# Fitting an antibody Fv to the loops of ribonuclease T1

A tyrosine projects from a loop of ribonuclease T1, a fungal RNA-cleaving enzyme, and both chains of the starting antibody Fv gathered around it. All structures and binding changes described here were computed, and none was measured.

Target: MQFTALFLSLVAVASAAPTELLSRDATTCGTVYYSASQVDSASQAACQYVQNGGTAGGSTYPHKYNNYEGFDFPVNGPYYEFPIKSGGAYTGGSPGADRVVINGNCDEAGVITHRGASGNNFVGCSGTS

Starting design: VH: EVKLVESGGGLVKLGGSLKLSCAASGFTFSDYMMSWVRQTPEKRLELVAAILSDGGRTYYPDTVKGLFTISRDNAKNTLYLQMSRLKSEDTALYYCTRDYDQGSDDDYDTYWGQGTSVTVSS VL: DIVLTQSTSSLSASLGDRVTITCRASQDVVDSLSWYQQRPDGTVKLLIYYAKYLASGVPSRFSGSGSGTDYSLTITNLEQEDIATYFCQQTFDPDSVTFGGGTKLEIK

Computed backbone of the complex, before any changes:
Amino acid sequence: MQFTALFLSLVAVASAAPTELLSRDATTCGTVYYSASQVDSASQAACQYVQNGGTAGGSTYPHKYNNYEGFDFPVNGPYYEFPIKSGGAYTGGSPGADRVVINGNCDEAGVITHRGASGNNFVGCSGTS
Amino acid sequence: EVKLVESGGGLVKLGGSLKLSCAASGFTFSDYMMSWVRQTPEKRLELVAAILSDGGRTYYPDTVKGLFTISRDNAKNTLYLQMSRLKSEDTALYYCTRDYDQGSDDDYDTYWGQGTSVTVSS
Amino acid sequence: DIVLTQSTSSLSASLGDRVTITCRASQDVVDSLSWYQQRPDGTVKLLIYYAKYLASGVPSRFSGSGSGTDYSLTITNLEQEDIATYFCQQTFDPDSVTFGGGTKLEIK
């Protein structure tokens, strides 16, 4: 069951209020740049899966992100991680190194990456610490 | 191919100390989060400690916090558990485990050793 | 702590049967639930991770299902090698990883 109207219009119609939505920040993961709209698009895709209880293709994404690395996210958990890719929305297959992180209310928590991390850890992309 | 071999268990007096070791092979040890899990005589499983792949963070349940210390030597592919002020409740079979939460994106398997037995006597 | 309850501590079934083992969490664990098999010799293997995905080398006759607080492990076409005790585990709270009490499966 798709949950589309509210999430599709978050950029255009975030609320009945006249205030603009806060701009989503662009980020850089290692040397890979993601625009604000790429971060938002990946986060919105993750949100749809979280709300509907599914995953992309045959993958395990999104799934619970436990934050063992101890990032200081600006929103409370539980958190979910979902791949972010330069070439378009993740629909399955290799997840690559980069993830958006959202919570159960679909608030954006941050963007994290394996690029430059020790072992299989994550480090924050720019703006996530 | 993944192999975890625990050692260092035995009989120890109430209030005593013991250090367990776990030798790891068949995988890149420094890539994975590791844990110690014990099985009590009643067959209950309990996590007793976990440690990130680089050793940077550790996790303990309240029952052993301040009493047990998990550590790792990534150059020697070895996991350790230092136990102090042992109580009768610490009598158990202690397993070394490789966790998936910091594993490769494609490797969600966990592995357990054979266990090393610790008996705490008065 | 998050308590996992396996309401059945012992289960007996015949070869070829279908059995279902349940695990109830004291709160929503958001599919952060795994199933382990402990054989009589003490060998422990992961069967299922994230509630429903098979670990490597696990036969397809094993499956996991559920969400929220209620999870199940199903074994079809029961074989002699399935004699074991089955444990659920939650990792939703990294500070409070817990296991169910176990369900011992015997084959008549």

Numbering is sequential along each chain. H: and L: mark the antibody's heavy and light chains, and target residues have no prefix.

That tyrosine, Tyr68, lay against H:Met33, H:Leu52, H:Tyr59 and L:Pro94. The heavy chain also reached Asn120 and Asn121, while the light chain covered Thr60, His63, Lys64, Pro78 and Tyr80.

## H:Tyr59→Val

This substitution was predicted to impair binding severely. The CDR-H2 tyrosine had rested against Tyr68 and hydrogen-bonded to its backbone. Valine is probably too short to replace the ring, and the variant yielded no reliable complex.

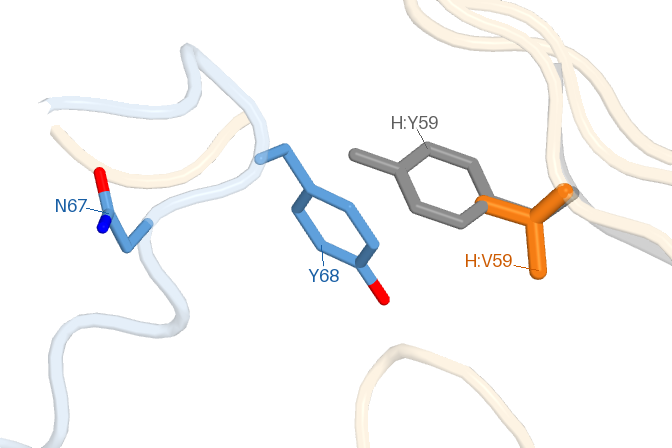
H:Tyr59→Val beside Asn67 and Tyr68, with the old side chain gray, the new one orange and target residues blue. Here and below, any dashes link polar atoms that lie close in one sampled model; the text counts only contacts that most of the models share.

## L:Ser32→Tyr

Predicted binding was far weaker. The CDR-L1 serine had only grazed Lys64. An aromatic ring may have crowded this spot, although the modelled arrangement was too uncertain to tell.

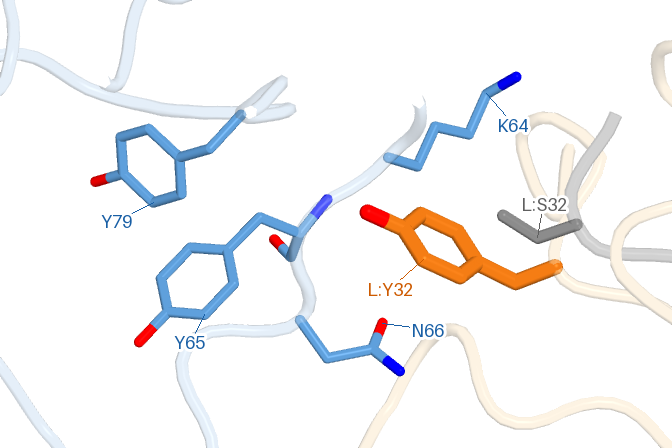
L:Ser32→Tyr with Lys64, Tyr65, Asn66 and Tyr79.

## L:Ser32→Arg

Arginine also brought a large predicted loss, with no dependable placement on the target. Its positive charge could be unwelcome near Lys64, but bulk is the simpler inference because it also accounts for the tyrosine result.

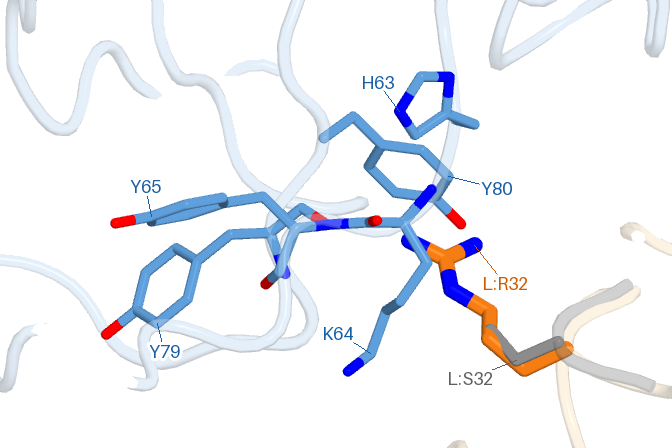
L:Ser32→Arg, overlaid on the earlier design's pose, near His63, Lys64 and Tyr80.

## L:Val30→Pro/L:Tyr49→Ser

Predicted affinity decreased sharply. L:Val30 had leaned on Tyr80, and the framework residue L:Tyr49 had brushed Thr60. Proline restricts the backbone and serine leaves a gap where a ring stood; either could have mattered, and the complex was too uncertain to interpret.

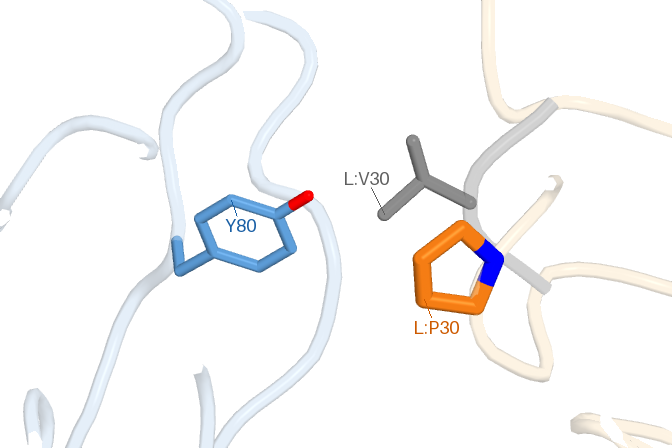
L:Val30→Pro beside Tyr80.

## H:Asp105→Gly/L:Thr91→Arg

The pair was predicted to be very damaging. In CDR-H3, the aspartate had formed a salt bridge with Arg99, hydrogen-bonded to His114 and touched Pro95. The backbone of L:Thr91 had bonded to Asn66. No credible binding mode emerged, perhaps because glycine removed the charge, or because arginine lacked room.

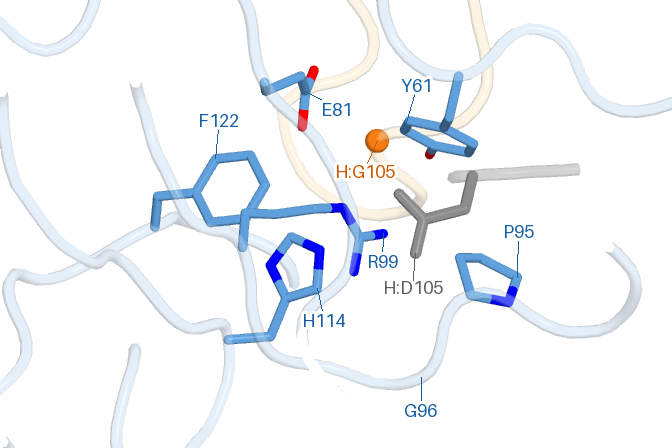
H:Asp105→Gly among residues including Pro95, Arg99 and His114.

## H:Asp31→Glu

The longer acid gave a predicted loss. This CDR-H1 position kept its backbone hydrogen bond to Asn120, but its packing shifted from Asn120 to Gly119. With the charge unchanged, the shorter aspartate seems the closer fit to this loop.

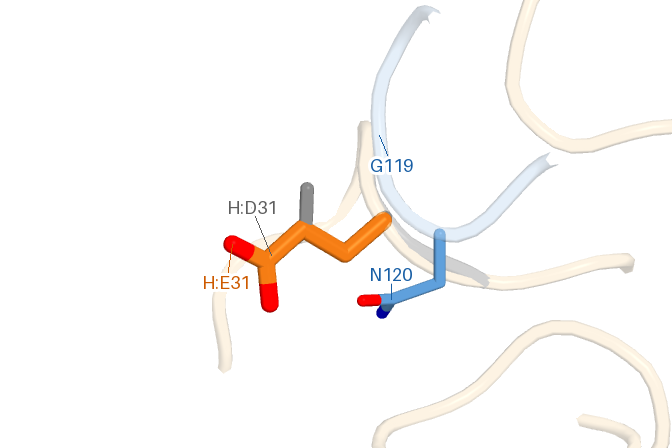
H:Asp31→Glu beside Gly119 and Asn120.

## L:Val30→Ile

Isoleucine was predicted to improve binding. Valine had packed against Tyr80, a strand residue, and isoleucine reached Pro78 as well. The extra methylene probably covered more of this nonpolar patch while preserving valine's branched shape. This variant became the best design so far.

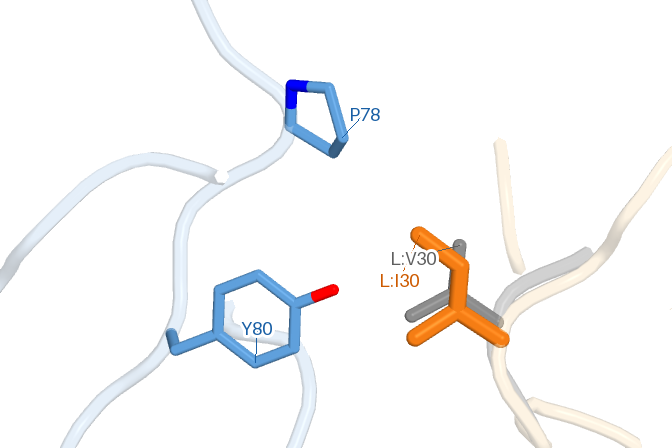
L:Val30→Ile beside Pro78 and Tyr80.

## H:Leu52→Gly/H:Ser104→Ile

A large predicted loss followed, and the antibody could not be placed with confidence. H:Leu52 had supported Tyr68, whereas H:Ser104 had scarcely met Asn120. Removing part of the tyrosine's nonpolar surroundings is a plausible cause, but so is the added bulk in CDR-H3.

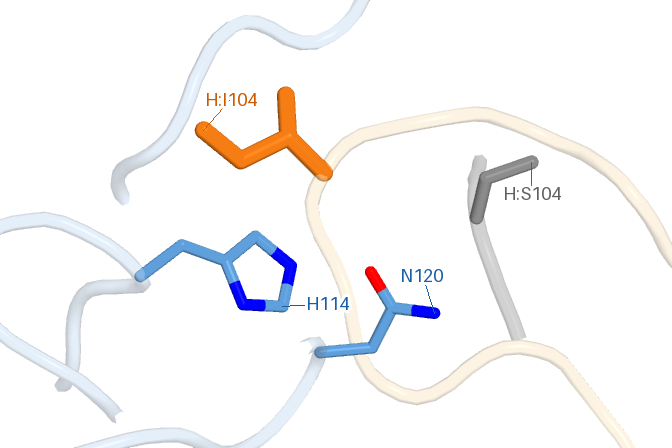
H:Ser104→Ile, overlaid on the earlier design's pose, with His114 and Asn120.

## H:Arg57→His/L:Phe92→His

Predicted binding was weaker. H:Arg57 had bonded to the Tyr68 backbone and lain along Glu69 and Gly70; the shorter histidine only skimmed Tyr68 and Glu69. In CDR-L3, L:His92 kept its contacts with Lys64 and added a hydrogen bond there, but lost Pro78. New contacts elsewhere, with Asn66 and Tyr61, apparently did not compensate.

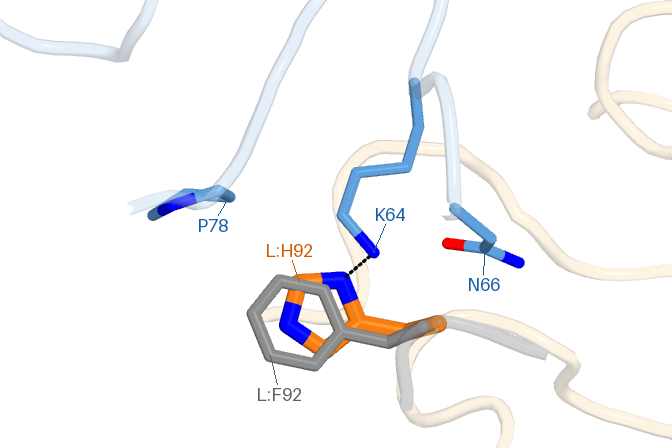
L:Phe92→His with Lys64, Asn66 and Pro78.

## H:Leu52→Met/H:Tyr100→Phe

Predicted affinity increased. Methionine kept leucine's contact with Tyr68 and extended to Glu69, as a longer, flexible side chain can. H:100 made no lasting target contact with either ring. Methionine therefore offers the more visible explanation, though phenylalanine could have acted by shaping CDR-H3. Both were carried forward.

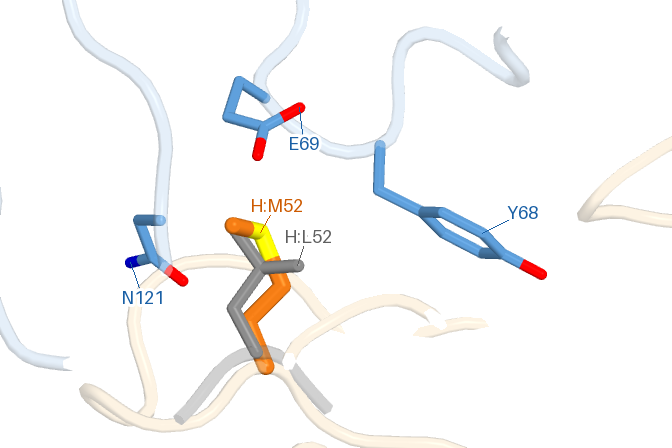
H:Leu52→Met with Tyr68, Glu69 and Asn121.

## H:Met52→Arg/H:Asp105→Tyr

Together these were predicted to impair binding greatly. Arginine bonded to the Glu69 backbone but gave up methionine's packing. H:Tyr105 lay against Ala97 and His114, without aspartate's salt bridge to Arg99 or hydrogen bond to His114. Elsewhere, H:Arg57 slipped off Glu69, and H:Tyr108 and L:Tyr50 lost contacts with Thr60, suggesting a wider disturbance.

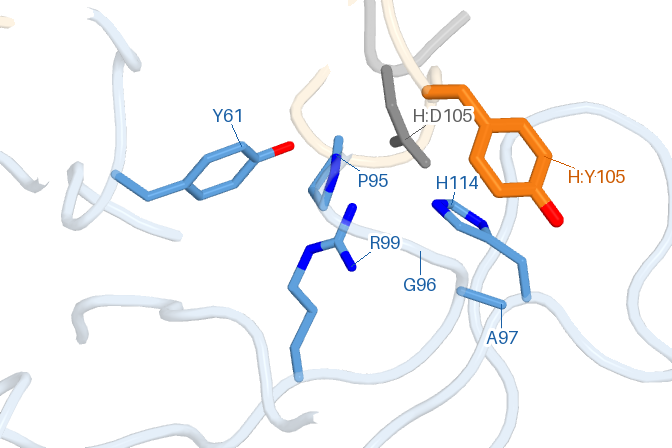
H:Asp105→Tyr among residues including Ala97, Arg99 and His114.

## H:Gly103→Val/L:Tyr49→Phe/L:Pro94→Thr

Predicted binding was much weaker. H:103 still grazed Asn120, L:49 still grazed Thr60, and L:94 still packed against Asn66 and Tyr68. H:Asp54 gained a hydrogen bond to Asn121, while L:Thr91 lost its backbone bond to Asn66. Replacing proline may have loosened CDR-L3, but these small changes do not explain so large a loss.

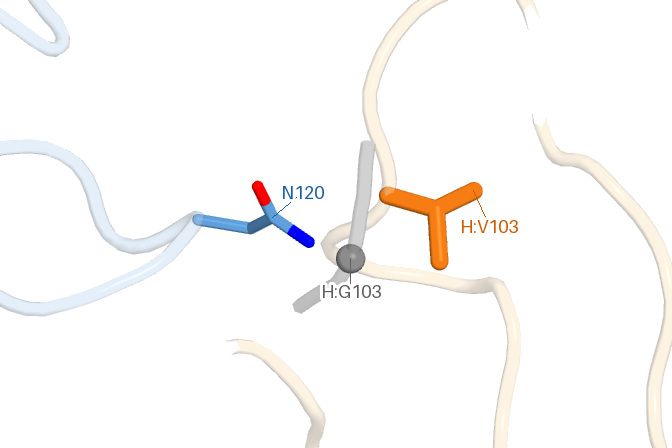
H:Gly103→Val beside Asn120.

## H:Gly103→Met

Methionine was predicted to be tolerated, leaving binding about the same. Glycine had brushed Asn120, and methionine made only glancing contact with Asn120 and His114. There seemed to be room for the side chain but little for it to grip, and it was not kept.

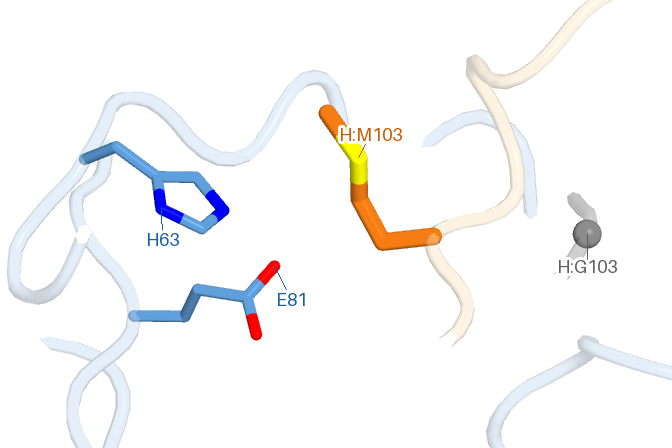
H:Gly103→Met, with the old binder overlaid on the new pose, near His63 and Glu81.

## H:Tyr59→Phe/H:Gln102→Gly/H:Gly103→Met

This combination was predicted to be advantageous. H:Phe59 stayed against Tyr68 without the hydroxyl's hydrogen bond. H:102 exchanged faint contacts with Glu69, Asn120 and Asn121 for faint ones with His63 and Glu81. H:Met103 now packed against Asn120 and Phe122, and its backbone bonded to His114.

Since methionine alone had been neutral, the neighboring glycine may have let the loop bend and seat it, although phenylalanine's share cannot be separated. All three entered the best design so far.

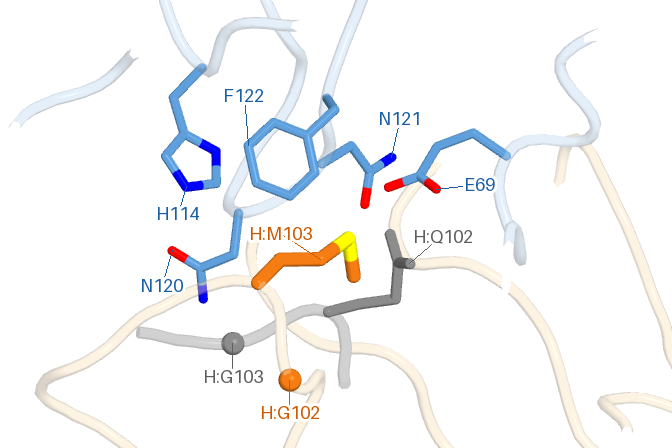
H:Gln102→Gly/H:Gly103→Met, with the old binder overlaid on the new pose, near His114, Asn120 and Phe122.

## H:Asp106→Glu

Predicted affinity was essentially unchanged. Aspartate had no persistent target contact, and glutamate just reached Ser94 and Pro95, while H:Asp105 gained packing against His114. This position probably lay too near the rim for length to matter, and aspartate was retained.

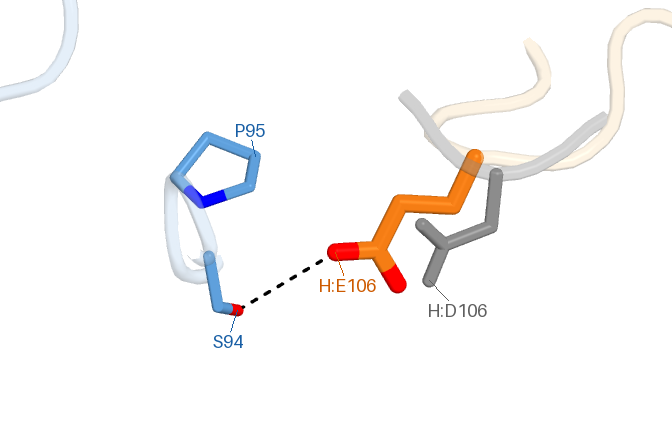
H:Asp106→Glu near Ser94 and Pro95.

## H:Met52→Leu/H:Phe59→Tyr

Restoring these starting residues produced a large predicted loss. Leucine touched Tyr68 but no longer Glu69, and tyrosine regained its bond to the Tyr68 backbone. H:Tyr108 gained a bond to Tyr61, while L:Ile30 lost contact with Lys64. Packing may have counted for more than the added hydrogen bonds, though the contacts explain neither the size of the loss nor each residue's share.

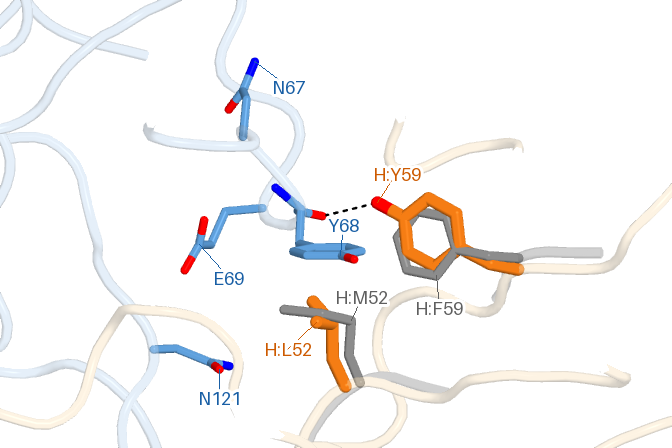
H:Met52→Leu/H:Phe59→Tyr with Asn67, Tyr68, Glu69 and Asn121.

## H:Asp101→Pro

Predicted binding stayed about level. H:Asp101 had bonded to Asn66 and Tyr68 in the starting design, but by now had no stable target contact, and proline made none either. H:Gly102 gained a backbone bond to Asn66 and H:Asp105 packed against His114 and Phe122, while L:Ile30 left Lys64. These shifts may have balanced out, and proline was not adopted.

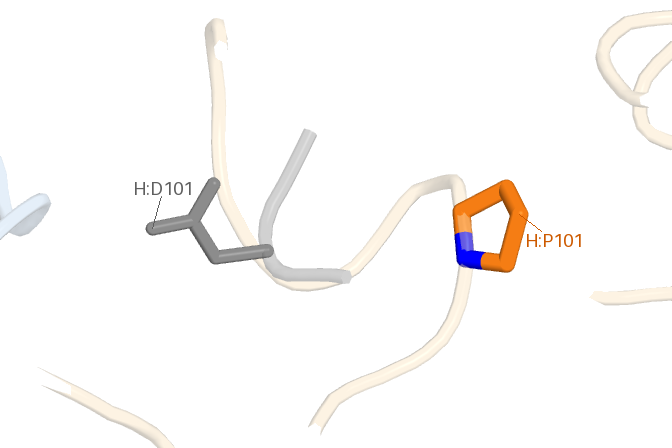
H:Asp101→Pro, with the old binder overlaid on the new pose and no target residue close enough to draw.

## The final design

The best design overall carried H:Leu52→Met/H:Tyr59→Phe/H:Tyr100→Phe/H:Gln102→Gly/H:Gly103→Met/L:Val30→Ile. Its interface was modelled with confidence, and its predicted binding was far stronger than that of the starting design.

Final design: VH: EVKLVESGGGLVKLGGSLKLSCAASGFTFSDYMMSWVRQTPEKRLELVAAIMSDGGRTFYPDTVKGLFTISRDNAKNTLYLQMSRLKSEDTALYYCTRDFDGMSDDDYDTYWGQGTSVTVSS VL: DIVLTQSTSSLSASLGDRVTITCRASQDVIDSLSWYQQRPDGTVKLLIYYAKYLASGVPSRFSGSGSGTDYSLTITNLEQEDIATYFCQQTFDPDSVTFGGGTKLEIK

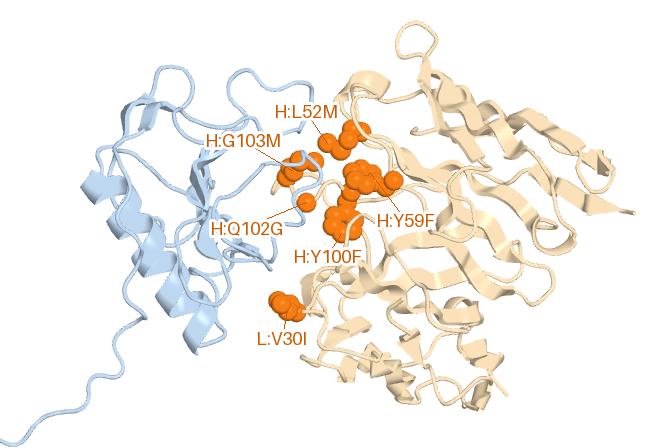
The whole final complex, with the target pale blue, the binder pale orange and side chains that differ from the start as orange spheres.

## What this target wants from a binder

The predictions favored a nonpolar cradle for Tyr68: methionines at H:33 and H:52, an aromatic ring at H:59 and proline at L:94. The ring's hydroxyl appeared dispensable. Alongside, the long H:Arg57 reached the Tyr68 backbone and Glu69.

On the light-chain side, they favored isoleucine at L:30 over Pro78 and Tyr80, the only improvement traced to a single substitution, and a small residue at L:32. L:Phe92 covered Lys64 and Pro78, while L:Tyr50, L:Tyr53 and H:Tyr108 supplied packing and hydrogen bonds around Thr60 and His63.

Near Asn120 and Phe122, they favored aspartate at H:31 and methionine at H:103, the latter in company with H:Gly102 and H:Phe59. H:Asp105 also seemed worth keeping, although it was only ever replaced alongside another residue and its salt bridge was absent from the final model.

The predictions argued against bulk at L:32, a longer acid at H:31, and stripping side chains from around Tyr68. Variants that traded close packing for a new hydrogen bond also fared poorly, while the substitutions tried at H:101 and H:106 made little difference.